The target is the rhodanese domain of centrosomal protein of 41 kDa B from Xenopus laevis. Its site combines the N-terminal stretch of the chain with a largely hydrophobic patch of strand, loop and helix residues, and the binder is a nanobody.

Target sequence: EDCPFLLLDVRDRDSYDQCHIVGARNYPTAMLSRTMNPFTSEILEYRNAHGKIIILYDEDERIASQAATTMCERGFENLFMLSGGLKVISQKFPQGLT

Starting nanobody: QVQLVESGGGLVQAGGSLRLSCAASGSNLSNDPMGWYRQAPGKERELVAAIISILGVRYYADSVKGRFTISRDNAKNTVYLQMNSLKPEDTAVYYCAAYRGFRPASYWGQGTQVTVSS

Predicted structure:
């Protein structure tokens, strides 16, 4: 049984490599902006799949909210944002970061 | 070795409540997603609820929204499923699962039977 949650860090690769939530995949907005194949196979497996949700985050919600809007416009209905982004998580749960 | 042990199942009348517990041992799973599945006779196993407590994220199947609540006690390394307003359709074996590193479920409990009589 696949994990119900797909966690996507939408910051750039350098930010992701420095520190991110354990288990998150990097999905920077440059990938979302592509005209060809903007979505990975894993993202497509989770798109509107029963019993699965996609969670986006960035540092503070700014970039994540833009990405969420774009993905919703392209038919994603199971999309959520992490409230407060990485700033909140790093304060409350530093052990959940790599 | 990680072990998950469910408890709290039993026989209850429709409209009643039960609280299931899933105690984890052998490793700290506080940062990992945890889920409750159920399987009724002749049906496929279905996800009922899931939690990532560190992120404050919870998921519920449409069939249980508003009636079931998932929560986690990190100090006890235990995940709970509070089941209210139970219906005969909720009758199933309930399984707890853990998703180490957001990978497919690597750990399962043995299950606890919930039977809701009309």
């Amino acid at each position: 049984e696949d994990c119900p949650f797909l966690l996507l860090d939408v910051r750039d690769r350098d930010s992701y490599d420095q520190c991110h939530i354990v288990g998150a995949r990097n999905y920077p907005t440059a990938m979302l902006s592509r005209t060809m194949n903007p979505f990975t196979s894993e993202i497509l497996e989770y798109r509107n799949a029963h019993g699965k949700i996609i969670i986006l985050y960035d540092e503070d919600e700014r970039i994540a909210s833009q990405a969420a809007t774009t993905m919703c416009e392209r038919g994603f209905e199971n999309l959520f944002m992490l409230s407060g982004g990485l700033k909140v998580i790093s304060q409350k749960f530093p052990q959940g970061l790599t | 070795q990680v072990q998950l042990v469910e408890s709290g199942g039993g026989l209850v009348q429709a409209g009643g409540s039960l609280r299931l517990s899933c105690a984890a041992s052998g490793s700290n799973l506080s940062n990992d997603p945890m889920g409750w599945y159920r399987q009724a006779p002749g049906k496929e196993r279905e996800l009922v609820a899931a939690i990532i407590s560190i992120l404050g994220v919870r998921y519920y199947a449409d069939s249980v929204k508003g009636r079931f609540t998932i929560s986690r006690d990190n100090a006890k390394n235990t995940v709970y499923l509070q089941m209210n307003s139970l219906k005969p359709e909720d009758t199933a074996v309930y399984y707890c699962a853990a998703y180490r590193g957001f990978r497919p479920a690597s750990y399962w409990g043995q299950g606890t039977q919930v039977t809701v009589s009309s």

Numbering runs sequentially along each chain, with no antibody scheme applied. On the target, E1 to P4 lead into a strand carrying F5 and L7, with I21, G23, I53, I55, L82, I89 and F93 nearby. All structures and outcomes here are computational predictions, and none comes from an experiment.

The first mutant is A105->K in CDR3, where the alanine forms a backbone-to-backbone hydrogen bond with target E1. Predicted affinity falls relative to the starting design, which stays as the working design. The lysine finds no lasting partner, and the binder also loses contact between its Y37 and target E1, and between its A50 and target P4. A positive charge might seem to suit glutamate, but the long side chain probably disturbs the close backbone approach.

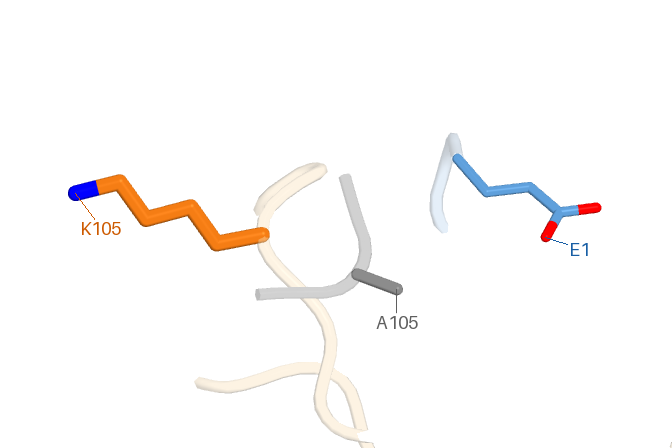
A105->K beside target E1, with the old side chain in gray, the new one in orange and the target in blue. Each close-up shows one of several predicted models, with close polar atoms joined by dashes; only those that persist from model to model count as bonds in the text.

N28->T/V57->I changes a CDR1 residue with no stable target contact and a CDR2 valine that rests against target F5 and I55. The pair leaves the modelled hold on the target looser and is dropped. T28 makes no stable contact either, while I57 keeps I55 but loses F5. The extra carbon may fit poorly between these strand residues, though the two mutations are not separated.

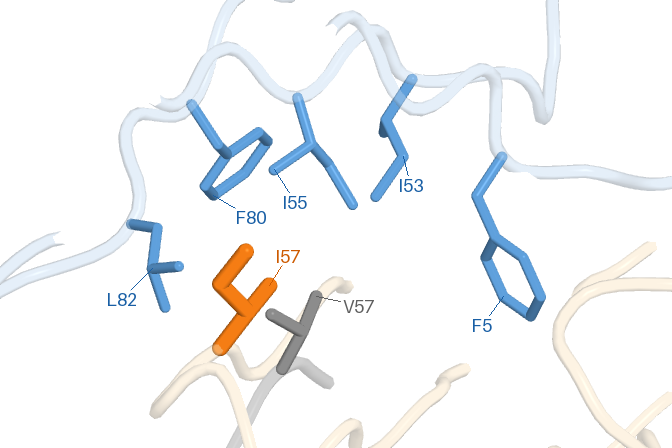
V57->I with target F5, I53, I55, F80 and L82.

Y99->R/P104->F alters two CDR3 residues: the tyrosine lies along target D2, C3 and P4, and the proline grazes E1, D2 and C3. For this binder, the pair is predicted to hinder binding severely. The mutant cannot be placed on the target with confidence. Losing a flat aromatic face could be responsible, as could swapping a loop-stiffening proline for a bulky ring.

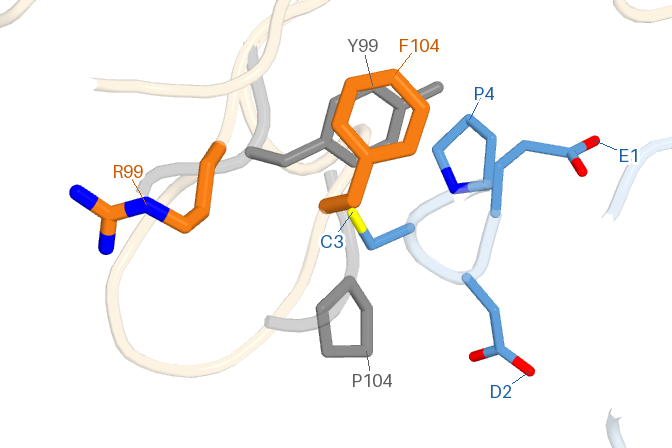
Y99->R/P104->F laid onto the earlier design's pose, with target E1, D2, C3 and P4.

F102->Y adds a hydroxyl to the CDR3 ring that nestles among target C3, F5, L7 and G23. For this mutant, the computed strength of binding grows, and it becomes the working design. Tyrosine touches the same residues, so the contacts do not explain the gain. Possibly the ring preserves the hydrophobic fit while the hydroxyl suits the more polar rim of the patch.

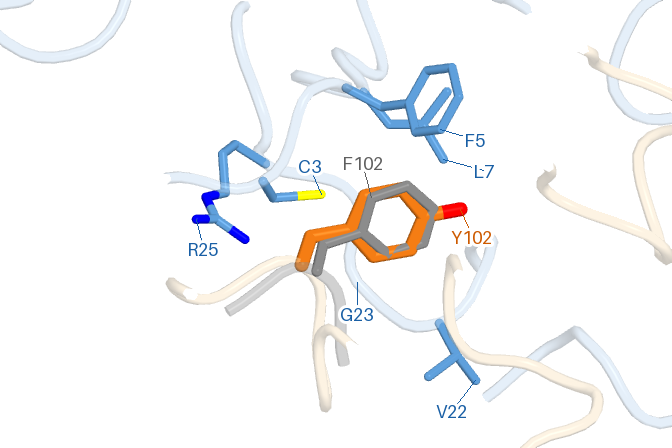
F102->Y with target C3, F5, L7, V22, G23 and R25.

S53->N replaces a CDR2 serine that only brushes target F93. Predicted affinity about matches that of the working design, and the serine stays. The asparagine has no lasting contact, which suggests that neither small polar side chain contributes much here.

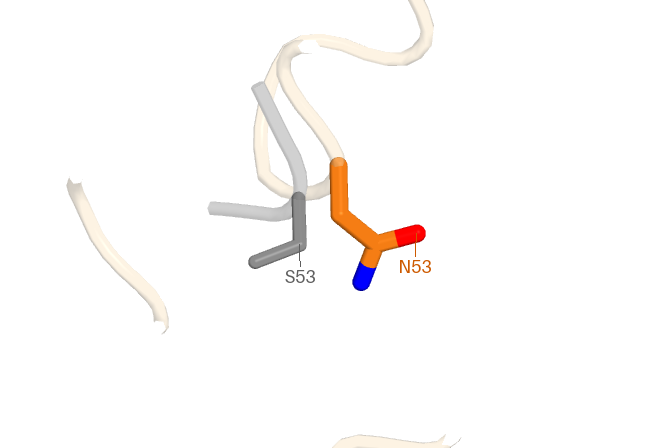
S53->N, with no target residue near enough to draw.

I54->L/Y102->E changes a CDR2 isoleucine touching target F93 and G96, along with the tyrosine set against C3, F5, L7 and G23. The pair leaves the predicted hold far looser and is discarded. No reliable binding mode emerges. A carboxylate on a hydrophobic surface is the likelier problem, since it sheds water without a clear charged partner, but the leucine may also contribute.

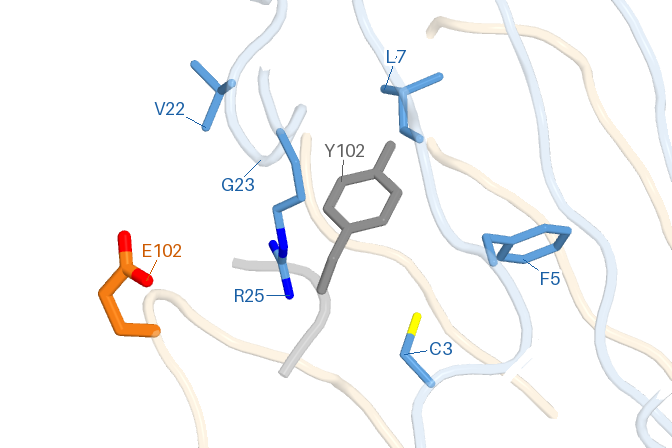
Y102->E laid onto the earlier design's pose, with target C3, F5, L7, V22, G23 and R25.

Y102->V puts a small, branched hydrophobic residue in place of the ring contacting target C3, F5, L7 and G23. For this binder, the mutation greatly hinders modelled binding. The position of the nanobody becomes uncertain. Hydrophobicity alone appears insufficient, perhaps because valine cannot span the surface that a ring covers.

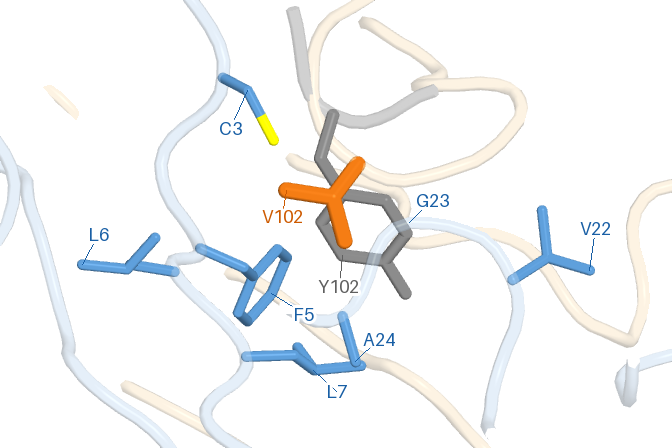
Y102->V with target C3, F5, L6, L7, V22, G23 and A24.

A105->G removes the methyl group from the residue whose backbone bonds to target E1. For this mutant, the expected strength of binding shrinks sharply, so alanine is retained. The hydrogen bond disappears and glycine makes no other stable contact. Lysine loses the bond too, so alanine may offer a useful balance, compact enough to fit but less flexible than glycine.

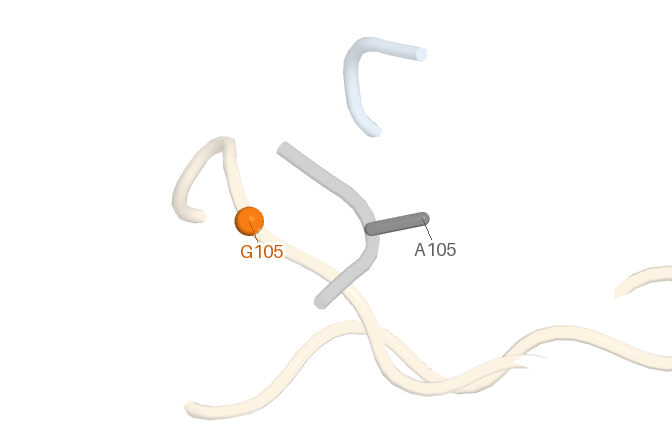
A105->G, with the old binder laid onto the new pose and no target residue near enough to draw.

Y102->T keeps a hydroxyl but removes the ring that meets target C3, F5, L7 and G23. Computed affinity drops far below that of the working design. As with valine, the complex has no dependable arrangement. A hydroxyl on a short side chain apparently cannot stand in for the aromatic surface.

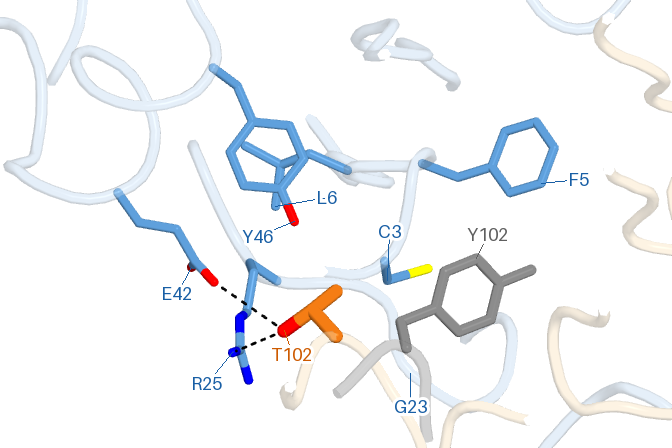
Y102->T with target C3, F5, L6, G23, R25, E42 and Y46.

A50->V/P104->F enlarges a CDR2 alanine sitting against target P4 and F5, and the CDR3 proline, which now touches D2. The pair leaves the modelled hold much looser and is not kept. The mutant does not dock convincingly. Valine may crowd P4 and F5, or phenylalanine may distort CDR3. Both mutants containing P104->F fare badly, but each carries another mutation, so its role remains unproven.

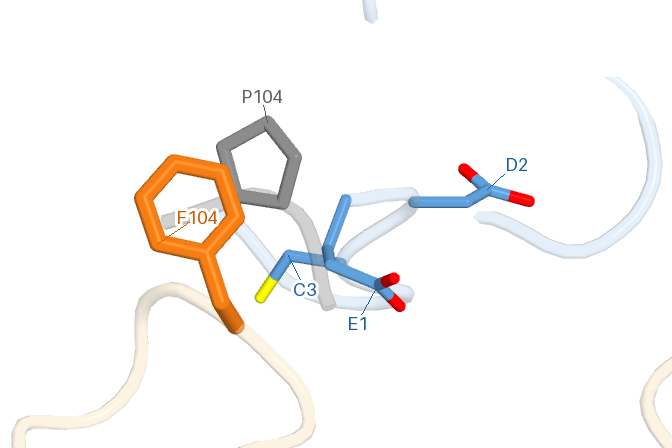
P104->F with target E1, D2 and C3.

Y99->F takes the hydroxyl off the CDR3 ring lying along target D2, C3 and P4. For this binder, the mutation is predicted to help binding, and it joins Y102 in the working design. Phenylalanine keeps the same partners, although binder P104 loses its contact with D2. The ring seems to do the work, and the hydroxyl may have been awkward to bury, but the contacts alone do not account for the improvement.

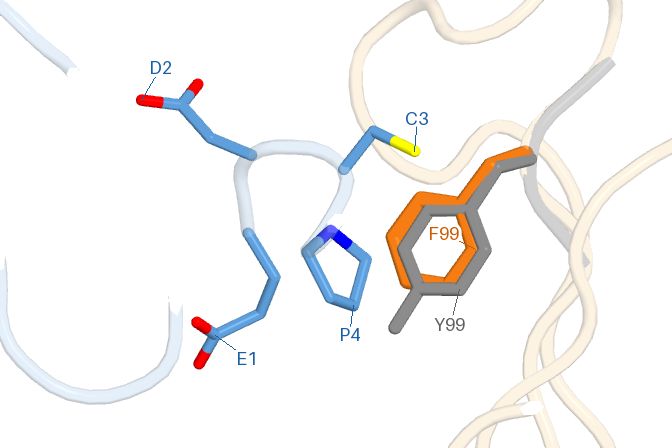
Y99->F with target E1, D2, C3 and P4.

S53->F/G101->N changes the CDR2 serine, which at this stage has no stable contact, and a CDR3 glycine that skims target G23 and R25. For this mutant, the predicted strength of binding grows, and both mutations enter the working design. F53 now leans against target F93, while N101 lightly touches V22, G23 and R25. The new aromatic contact is a plausible source of the gain, especially as asparagine at 53 changes little, but neither mutation is tested alone.

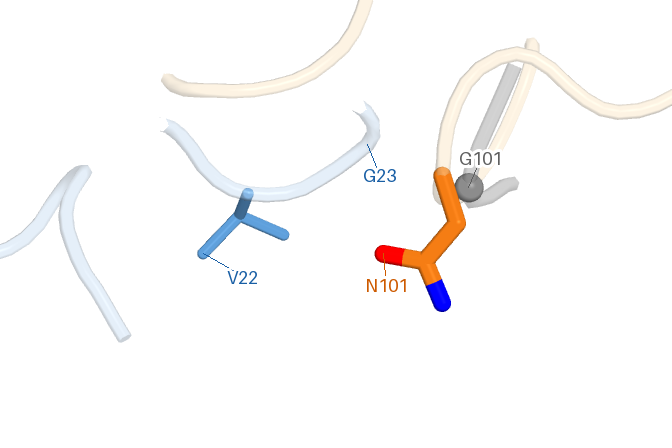
G101->N with target V22 and G23.

A105->Y places a large ring at the position that pairs with the backbone of target E1. Predicted affinity is greatly reduced relative to the working design. The tyrosine makes no lasting contact, binder Y37 and R45 both let go of E1, and the hydrogen bond from binder N31 to the backbone of target Q95 is lost. Such scattered losses suggest that bulk here shifts the whole nanobody. Lysine, glycine and tyrosine all fall short of alanine, and all lose its backbone bond.

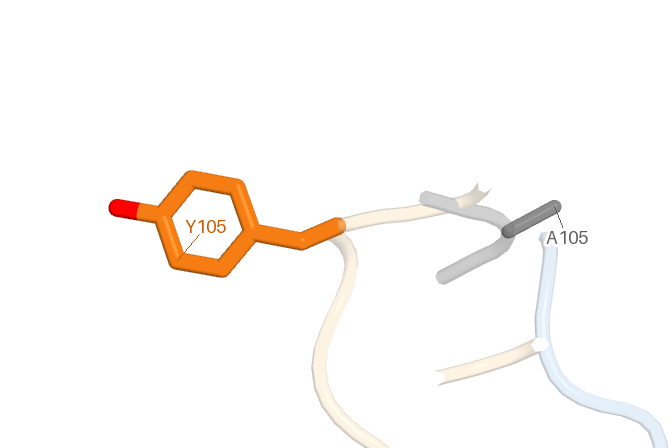
A105->Y, with the old binder laid onto the new pose and no target residue near enough to draw.

Y102->E, this time alone, substitutes an acid for the ring among target C3, F5, L7 and G23. It leaves the computed hold far looser, and tyrosine stays. The glutamate has no stable partner, and binder Y37 and R45 lose target E1, including the salt bridge from R45. This mutation is therefore damaging without I54->L, probably because it removes the ring and offers charge to a nonpolar patch.

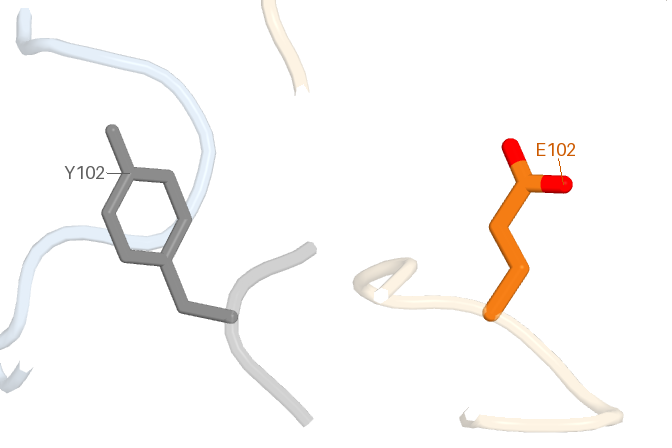
Y102->E, with the old binder laid onto the new pose and no target residue near enough to draw.

I54->L/Y102->I makes aliphatic substitutions at the isoleucine touching target F93 and the tyrosine touching C3, F5, L7 and G23. For this binder, the pair is expected to hinder binding heavily. No trustworthy pose is found. The result agrees with a need for a ring at 102, as seen with valine, threonine and glutamate, though the share due to leucine at 54 is unknown.

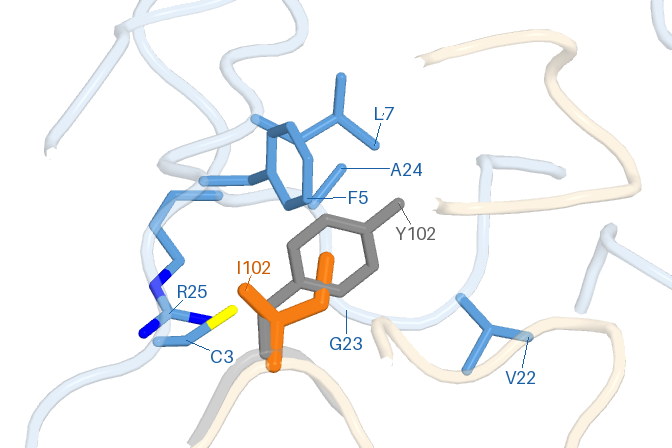
Y102->I with target C3, F5, L7, V22, G23, A24 and R25.

P33->N/L55->I changes a CDR1 proline resting on target C3 and F5, and a CDR2 leucine that reaches into the cluster of L7, I21, L82 and I89. For this mutant, the modelled strength of binding shrinks drastically, and the working design stands. Its placement on the target is unresolved. Asparagine brings a polar group to a nonpolar contact, and isoleucine branches closer to the backbone than leucine, so either could spoil the fit.

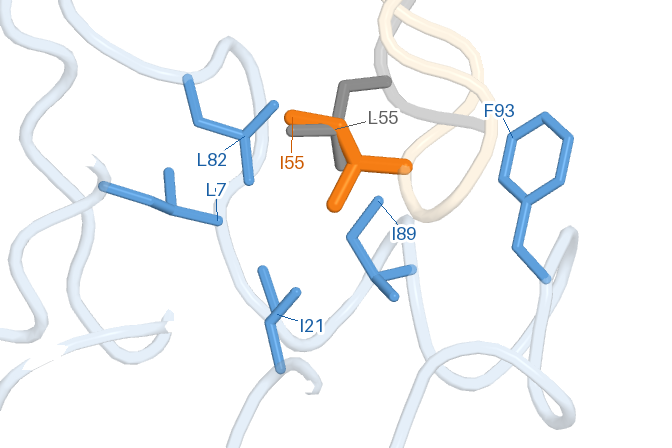
L55->I with target L7, I21, L82, I89 and F93.

The best design overall is S53->F/Y99->F/G101->N/F102->Y. It is predicted to bind far better than the starting nanobody, with a confidently modelled interface.

Final nanobody: QVQLVESGGGLVQAGGSLRLSCAASGSNLSNDPMGWYRQAPGKERELVAAIIFILGVRYYADSVKGRFTISRDNAKNTVYLQMNSLKPEDTAVYYCAAFRNYRPASYWGQGTQVTVSS

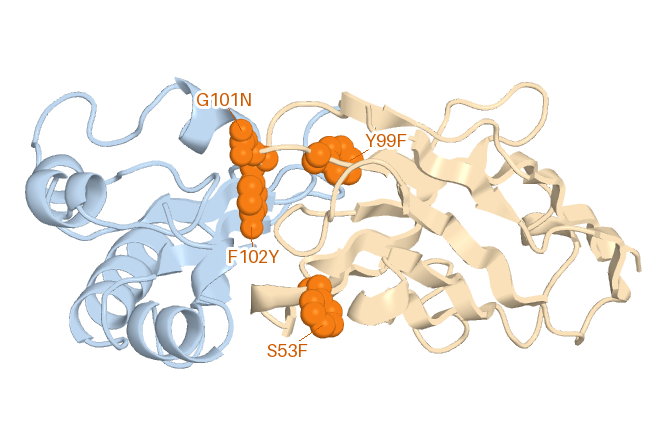
The whole final complex, with the target in pale blue, the binder in pale orange and side chains that differ from the start as orange spheres.

The predictions favor a binder that covers the target's hydrophobic patch while holding its N-terminal stretch close. The clearest requirement is an aromatic ring at binder position 102, against target C3, F5, L7 and G23, with tyrosine preferred over phenylalanine. At 99, along target D2 to P4, the preference reverses. Alanine is favored at 105, where its backbone pairs with target E1, a residue also held by the framework's Y37, R45 and W108. F53, next to target F93, and N101 are favored as a pair.

The rest of the modelled interface relies mostly on close nonpolar fit. Binder P33, A50, I52, V57 and Y59 surround target F5, L55 fills the cluster around L7 and I89, and I54 meets F93, while N31 adds a hydrogen bond to Q95. The predictions argue against small or acidic residues at 102 and against glycine or large side chains at 105. They also suggest caution at 33, 50, 54, 55, 57 and 104, although the evidence there comes only from paired mutations.